The starting design is a 120-residue nanobody (VHH) modelled against a thioredoxin domain-containing protein.

Target sequence: MKVLKFGAVWCTGCIVMKPIWAEIEEEIPELKAEYFDYDENPEEIKKWDIGDEIPVFIFLDKEGKEFNRVVGQRSKEELVKFVKENLQK

Starting nanobody: EVQLVESGGGVVQPGGSLRLSCAASGFTVRDYFMSWVRQAPGKGPEWVSSIFPGDGETLYADSVKGRFTISRDNSKNTLYLQMNSLRPEDTALYYCAKESEDIPYRLDYSSQGTLVTVSS

Folding the sequences together gives this model.
């Protein structure tokens, strides 16, 4: 399982989510993650059909196929539960 | 009516310290999510630190954690960034930013910033 994180510097929700993801990745080191700045990565924004609302978190299976996405802020508890339940994907 | 005026930048040697100030008018600093954002020459903006309204919980970018401290003085309506153990990569124009009332999930920074140069 891998998570693609889309955010921007001017985005308060993205700022709030940075330490939350840092804690999750520390607790679940087998989770792979990659960050894309919304303004600097137009090809990835187009590829993944990212709309106007950020942050966006896209979850990929072992084959790199999207199986879920989250738009907006979420609690650490909600994200940890989701990641642990789907880690084998 | 909202104004943010940064000051305290300058030239320092690696390992040095500076304290940046952001004097605010037209709003009460304590009531808003406030941030420092920096932009190095030839690079895009980088978030540095934030402080929450009310109780003042703080957040830091990994690159500055343990070296920089965000704070505020509500009696002076002023935001601060104490920068210690400065490195050449901290060289940038530093802006303070206020949470937008009009555009959700957006920081407003309409000031000119204050320049920090860390050079040996």
């Amino acid at each position: 399982m891998k998570v693609l994180k889309f955010g921007a510097v001017w985005c308060t929700g993205c700022i709030v989510m940075k330490p939350i993801w840092a804690e999750i990745e520390e607790e679940i080191p087998e989770l792979k993650a990659e960050y894309f700045d919304y303004d600097e990565n137009p090809e990835e924004i187009k590829k993944w059909d990212i709309g106007d609302e950020i942050p966006v978190f896209i979850f990929l299976d072992k084959e790199g196929k999207e199986f879920n996405r989250v738009v907006g802020q979420r609690s650490k508890e909600e994200l940890v539960k989701f990641v642990k339940e789907n880690l084998q994907k | 009516e909202v104004q943010l005026v940064e000051s305290g930048g300058g030239v320092v040697q690696p390992g040095g310290s500076l304290r940046l100030s952001c004097a605010a008018s037209g709003f009460t600093v304590r009531d808003y999510f406030m941030s420092w954002v920096r932009q190095a020459p030839g690079k895009g903006p980088e978030w540095v630190s934030s402080i929450f309204p009310g109780d003042g919980e703080t957040l830091y970018a990994d690159s500055v954690k343990g070296r920089f401290t965000i704070s505020r003085d509500n009696s002076k309506n002023t935001l601060y960034l104490q920068m210690n153990s400065l490195r050449p990569e901290d060289t940038a124009l530093y802006y303070c930013a206020k949470e937008s009332e009009d555009i959700p999930y957006r920081l407003d920074y309409s000031s000119q910033g204050t320049l920090v140069t860390v050079s040996s």

Residues are numbered sequentially along each chain, not by an antibody scheme. All structures and outcomes here are computed rather than measured, with each design judged at its predicted interface.

The nanobody's third binding loop, CDR3, pairs its backbone with the target's: Tyr105 hydrogen-bonds to target Thr12, and Leu107 to target Trp10. Leu107 also rests against target Trp10, Thr12 and Ile15. Along a target helix, binder Phe33 covers Thr12, Ile15 and Val16, binder Trp47 meets Ile15 and Lys18, and binder Phe52 meets Val16. Framework residues Val37 and Pro45 lie against Val9 in a target loop.

Every substitution is made in the nanobody, on the best design so far, called the parent sequence.

## Design 1

Q: Is the nanobody predicted to bind worse after Ser50Val than the parent sequence does?

A: Yes, it is predicted to bind worse. Ser50, at the start of CDR2, only grazes target Ile15, and with valine no reliable complex emerges. A branched, nonpolar side chain may fit poorly where the small serine sits.

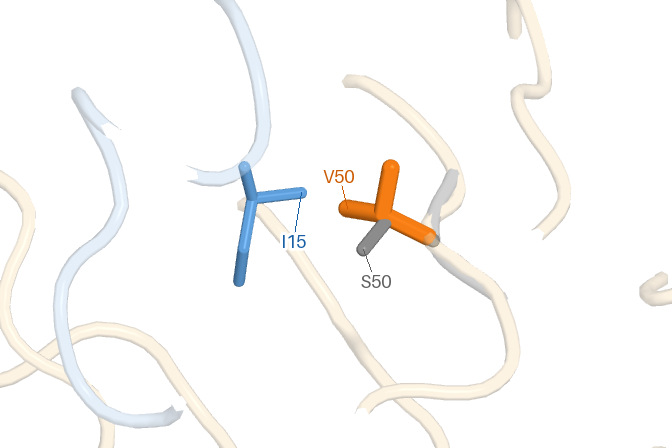
Ser50Val is overlaid on the parent's pose near target Ile15, with the old side chain gray, the new one orange and the target blue. Here and below, any dashes link polar atoms that lie close in one sampled model; some don't hold up in repeat predictions, and the text doesn't count them.

## Design 2

Q: Do Phe52Leu and Tyr105Lys together raise, lower or preserve predicted binding?

A: They raise it, and both enter the parent sequence. Leu52 gives up the contact with target Val16. Lys105 keeps the backbone pairing with target Thr12 and adds hydrogen bonds to that residue and to target Gln73. The reach of lysine's flexible, amine-tipped chain plausibly helps, although this design does not separate the two substitutions.

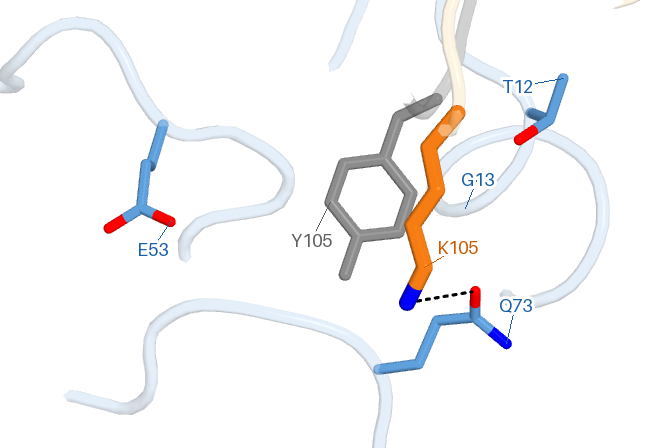
Tyr105Lys is shown with target Thr12, Gly13, Glu53 and Gln73.

## Design 3

Q: What do Arg106Tyr and Leu107Val do to predicted affinity?

A: They lower it sharply. In the parent, both residues lean on target Trp10, and Leu107 also touches target Thr12. The variant cannot be placed with confidence. Valine may be too short to fill leucine's space, but either substitution could be responsible.

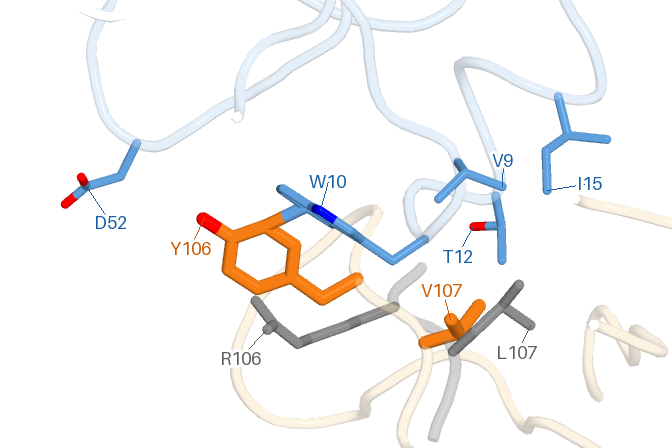
Arg106Tyr and Leu107Val appear with target Val9, Trp10, Thr12 and Ile15.

## Design 4

Q: By the computed estimate, do Leu59Ile and Leu107Phe strengthen, weaken or preserve binding?

A: They weaken it greatly, by this estimate. Binder position 59, just past CDR2, shifts its contact from target Val16 to Pro19. Phe107 keeps leucine's contacts and adds target Ile15, but binder Lys105 loses its hydrogen bonds to target Thr12 and Gln73. The larger ring may displace CDR3, though Ile59 could also contribute.

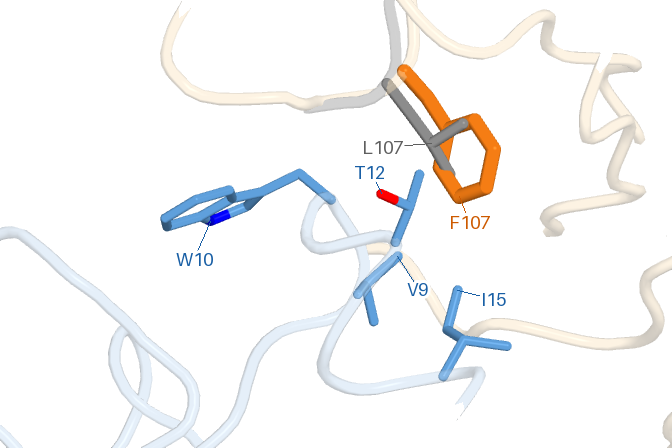
Leu107Phe is shown among target Val9, Trp10, Thr12 and Ile15.

## Design 5

Q: Is complex formation predicted to be favoured or disfavoured by Lys105Tyr with Leu107Tyr?

A: Strongly disfavoured. These positions pair the parent's backbone with target Thr12 and Trp10, and the variant finds no dependable binding arrangement. Losing the lysine that reaches target Gln73 and crowding position 107 with a ring may both matter.

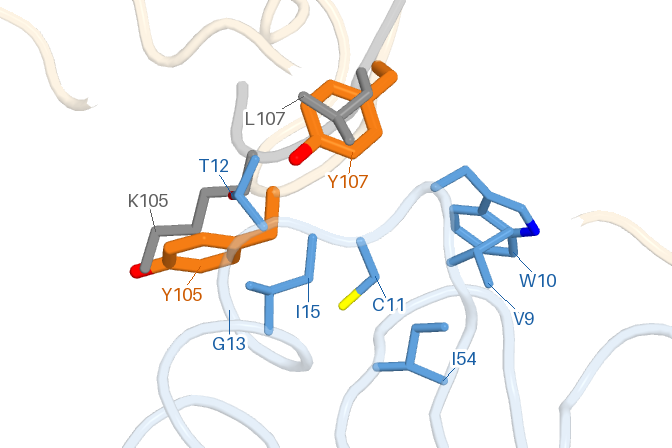
Lys105Tyr and Leu107Tyr appear beside target Val9 through Gly13, Ile15 and Ile54.

## Design 6

Q: Is the nanobody expected to be a worse binder after Asp108Glu?

A: No, it is predicted to bind better, and Glu108 joins the parent sequence. Neither acid at this CDR3 position holds a lasting contact with the target. Elsewhere, binder Glu99 now sits against target Thr12 and hydrogen-bonds to it. The benefit therefore seems indirect, perhaps because the longer side chain lets the loop settle differently.

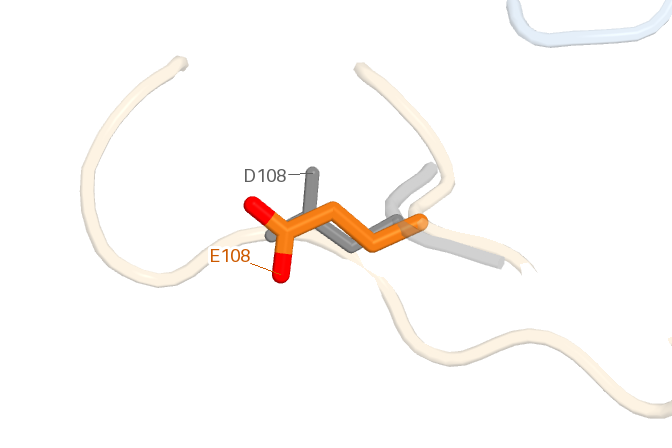
Asp108Glu is shown with no target residue near enough to draw.

## Design 7

Q: Does Leu107Arg raise, lower or preserve modelled binding?

A: It lowers it greatly. Leucine nestles against target Trp10 and Thr12, whereas the arginine variant yields no trustworthy complex. A long, charged side chain probably suits this snug, largely nonpolar spot poorly.

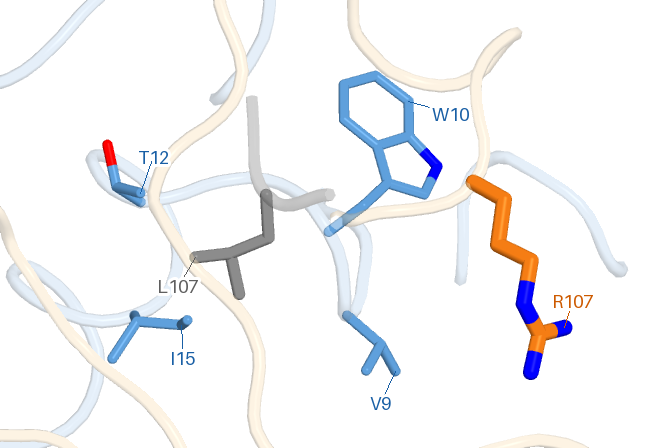
Leu107Arg is overlaid on the parent's pose beside target Val9, Trp10, Thr12 and Ile15.

## Design 8

Q: What do Ile103Lys and Lys105Tyr do to computed affinity?

A: They lower it. Position 103 in CDR3 has no consistent target contact with either side chain. Tyr105 keeps the backbone pairing with target Thr12 but loses lysine's other hydrogen bonds, and binder Glu99 lets go of Thr12. A lysine two positions away apparently cannot stand in for the one at 105.

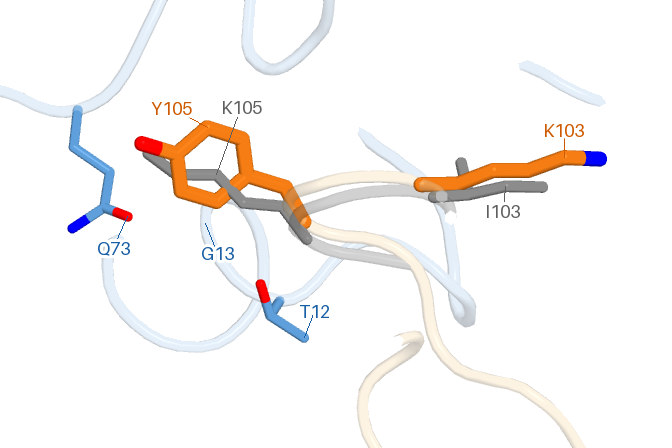
Ile103Lys and Lys105Tyr are shown with target Thr12, Gly13 and Gln73.

## Design 9

Q: Is Lys105Ser estimated to strengthen, weaken or preserve binding?

A: It weakens it, by this prediction. Serine retains only the backbone pairing with target Thr12. Binder Tyr109 gains a hydrogen bond to the backbone of target Val9, but binder Val37 and Glu99 lose their holds on target Val9 and Thr12, respectively. This lone substitution suggests that lysine's side chain matters, plausibly through its reach to target Gln73.

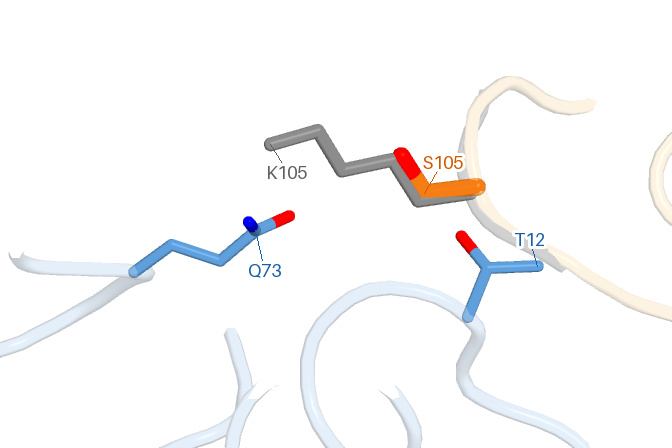
Lys105Ser appears with target Thr12 and Gln73.

## Design 10

Q: Does Leu107Gln favour or disfavour the modelled complex?

A: It strongly disfavours it. Glutamine keeps the backbone bond and packing with target Trp10, touches target Ile15 and hydrogen-bonds to target Thr12. However, Thr12 loses its hydrogen bond with binder Glu99 and its backbone pairing with binder Lys105, while binder Leu59 leaves target Val16. The new polar contact seems to come at the expense of a better network.

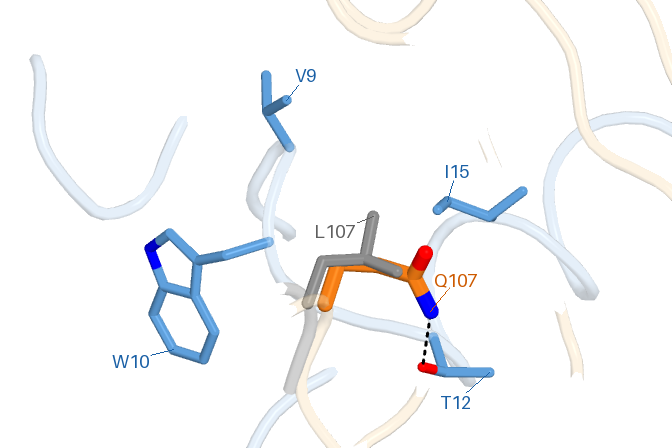
Leu107Gln is shown against target Val9, Trp10, Thr12 and Ile15.

## Design 11

Q: With Phe33Leu and Leu107Trp, is predicted binding worse than that of the parent sequence?

A: Yes, it is predicted to be far worse. In the parent, Phe33 of CDR1 covers the target helix and Leu107 adjoins target Trp10. The variant has no convincing placement. Tryptophan may be too bulky at 107, but its effect cannot be separated from losing the ring at 33.

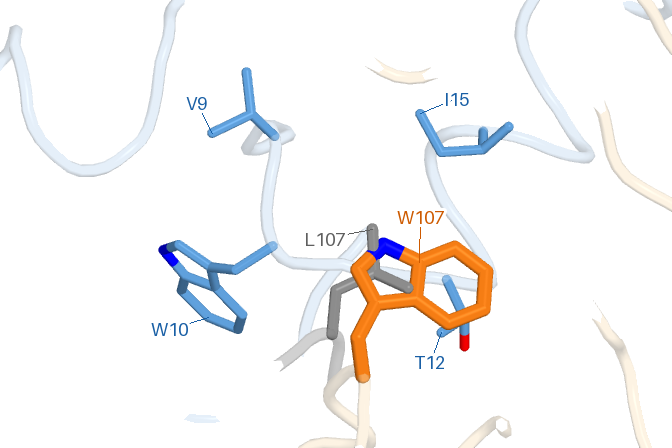
Leu107Trp appears among target Val9, Trp10, Thr12 and Ile15.

## Design 12

Q: Does Phe33His raise, lower or preserve predicted binding?

A: It roughly preserves it, and the parent sequence keeps Phe33. Histidine still lies against target Thr12 and Ile15, though it no longer reaches Val16. A smaller, more polar ring apparently does much the same job, perhaps because it is also flat.

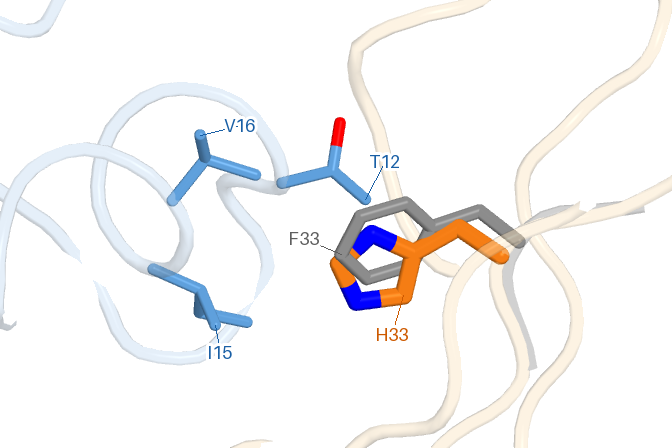
Phe33His is shown with target Thr12, Ile15 and Val16.

## Design 13

Q: What does Tyr109Trp do to the nanobody's expected affinity?

A: It raises it, and Trp109 is carried into the parent sequence. Tyrosine, at the end of CDR3, merely brushes target Val9 and Trp10, while tryptophan settles against Trp10. Its broader ring system probably closes a gap and buries more nonpolar surface.

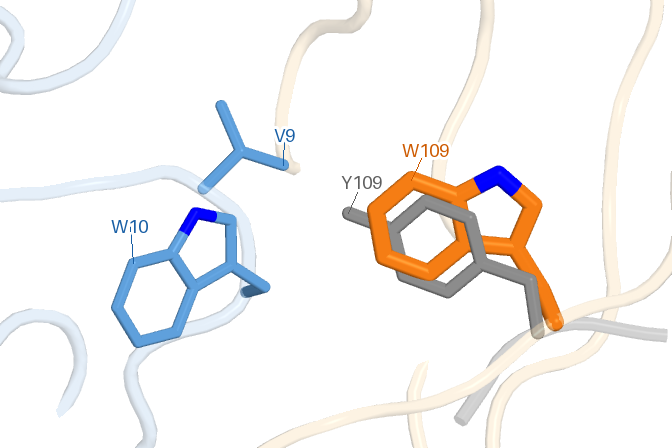
Tyr109Trp appears beside target Val9 and Trp10.

## Design 14

Q: By the computed estimate, does Ser50Arg strengthen, weaken or preserve binding?

A: It weakens it greatly, by this estimate. Arginine, like serine, only skims target Ile15. Meanwhile, binder Phe33 loses target Val16, and binder Lys105 loses its backbone hydrogen bonds to target Thr12. Taken with Ser50Val, this suggests that extra bulk here disturbs how the nanobody sits.

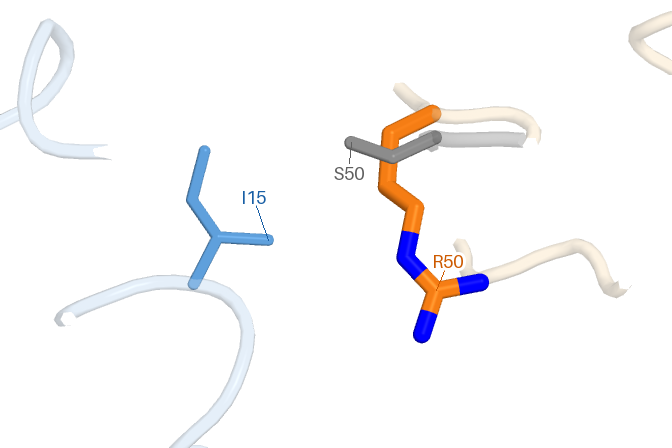
Ser50Arg is shown near target Ile15.

## Design 15

Q: Is complex formation predicted to be favoured or disfavoured by Glu99Thr with Arg106Phe?

A: Strongly disfavoured. The shorter Thr99 loses glutamate's hydrogen bond to target Thr12 and hardly reaches that residue. Phe106 lies on target Trp10 as arginine does in the parent. Binder Pro45 and Trp109 gain contact with target Val9, but binder Lys105 loses target Gln73. The added packing seems not to repay the lost hydrogen bonds, though neither substitution can be singled out.

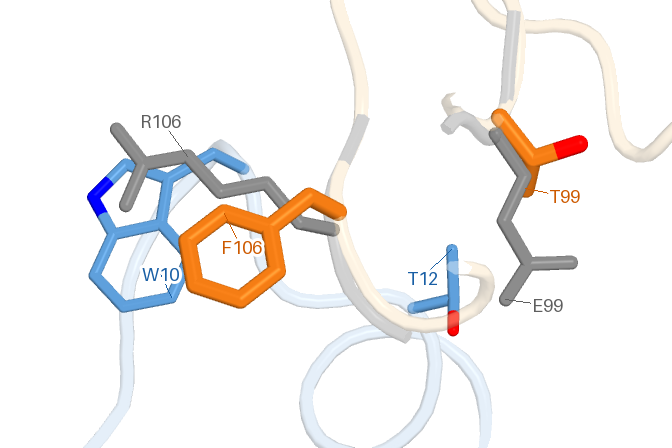
Glu99Thr and Arg106Phe appear with target Trp10 and Thr12.

## Design 16

Q: Is the nanobody predicted to bind worse after Phe33Thr and Arg106Tyr?

A: Yes, far worse by this prediction. The parent's Phe33 spans target Thr12, Ile15 and Val16, and its Arg106 rests on target Trp10. The variant's position is too uncertain for contacts to explain the result. Threonine may cover too little of the helix, or tyrosine may fit poorly at 106.

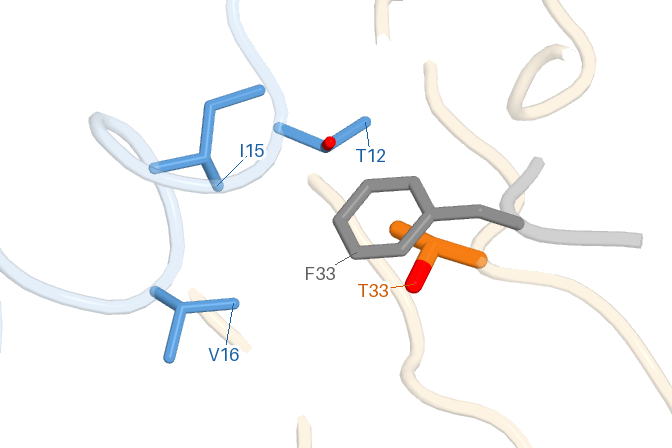
Phe33Thr is shown beside target Thr12, Ile15 and Val16.

## The best design and what the target wants

Design 13 is the best overall, carrying Phe52Leu, Tyr105Lys, Asp108Glu and Tyr109Trp. It is predicted to bind far better than the starting design, with moderate confidence in its modelled interface.

Final nanobody: EVQLVESGGGVVQPGGSLRLSCAASGFTVRDYFMSWVRQAPGKGPEWVSSILPGDGETLYADSVKGRFTISRDNSKNTLYLQMNSLRPEDTALYYCAKESEDIPKRLEWSSQGTLVTVSS

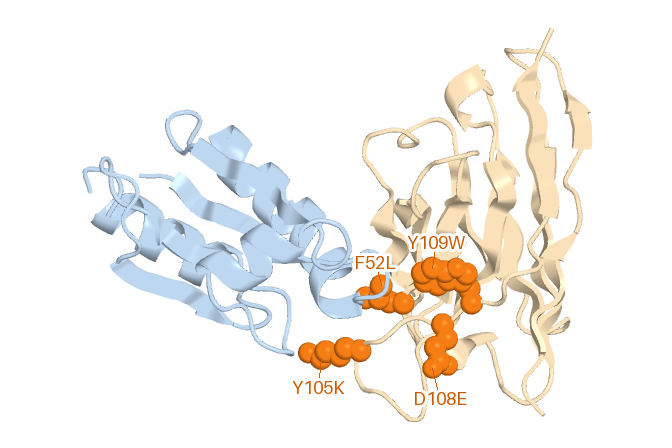
The whole final complex shows the target in pale blue, the nanobody in pale orange and the side chains that differ from the start as orange spheres.

The predictions favour a CDR3 whose backbone pairs with target Trp10 and Thr12. Binder position 107 prefers the medium-sized, nonpolar leucine: every design replacing it fares far worse, although only arginine and glutamine are tested alone. Around it, the predictions favour long polar side chains, with Lys105 reaching target Gln73 and Glu99 reaching target Thr12. They also favour the broad ring of Trp109 on target Trp10, and Glu108, which appears to help indirectly.

Against the target helix, the favoured binder has a flat ring at 33, either phenylalanine or histidine, alongside Trp47 and Leu59, while its Val37 covers Val9 in the target loop. The predictions argue against enlarging binder Ser50, putting polar side chains at 107, or gaining contacts at the cost of the hydrogen bonds to target Thr12 and Gln73. Aromatic replacements for binder Arg106 also warrant caution, though they appear only alongside other substitutions.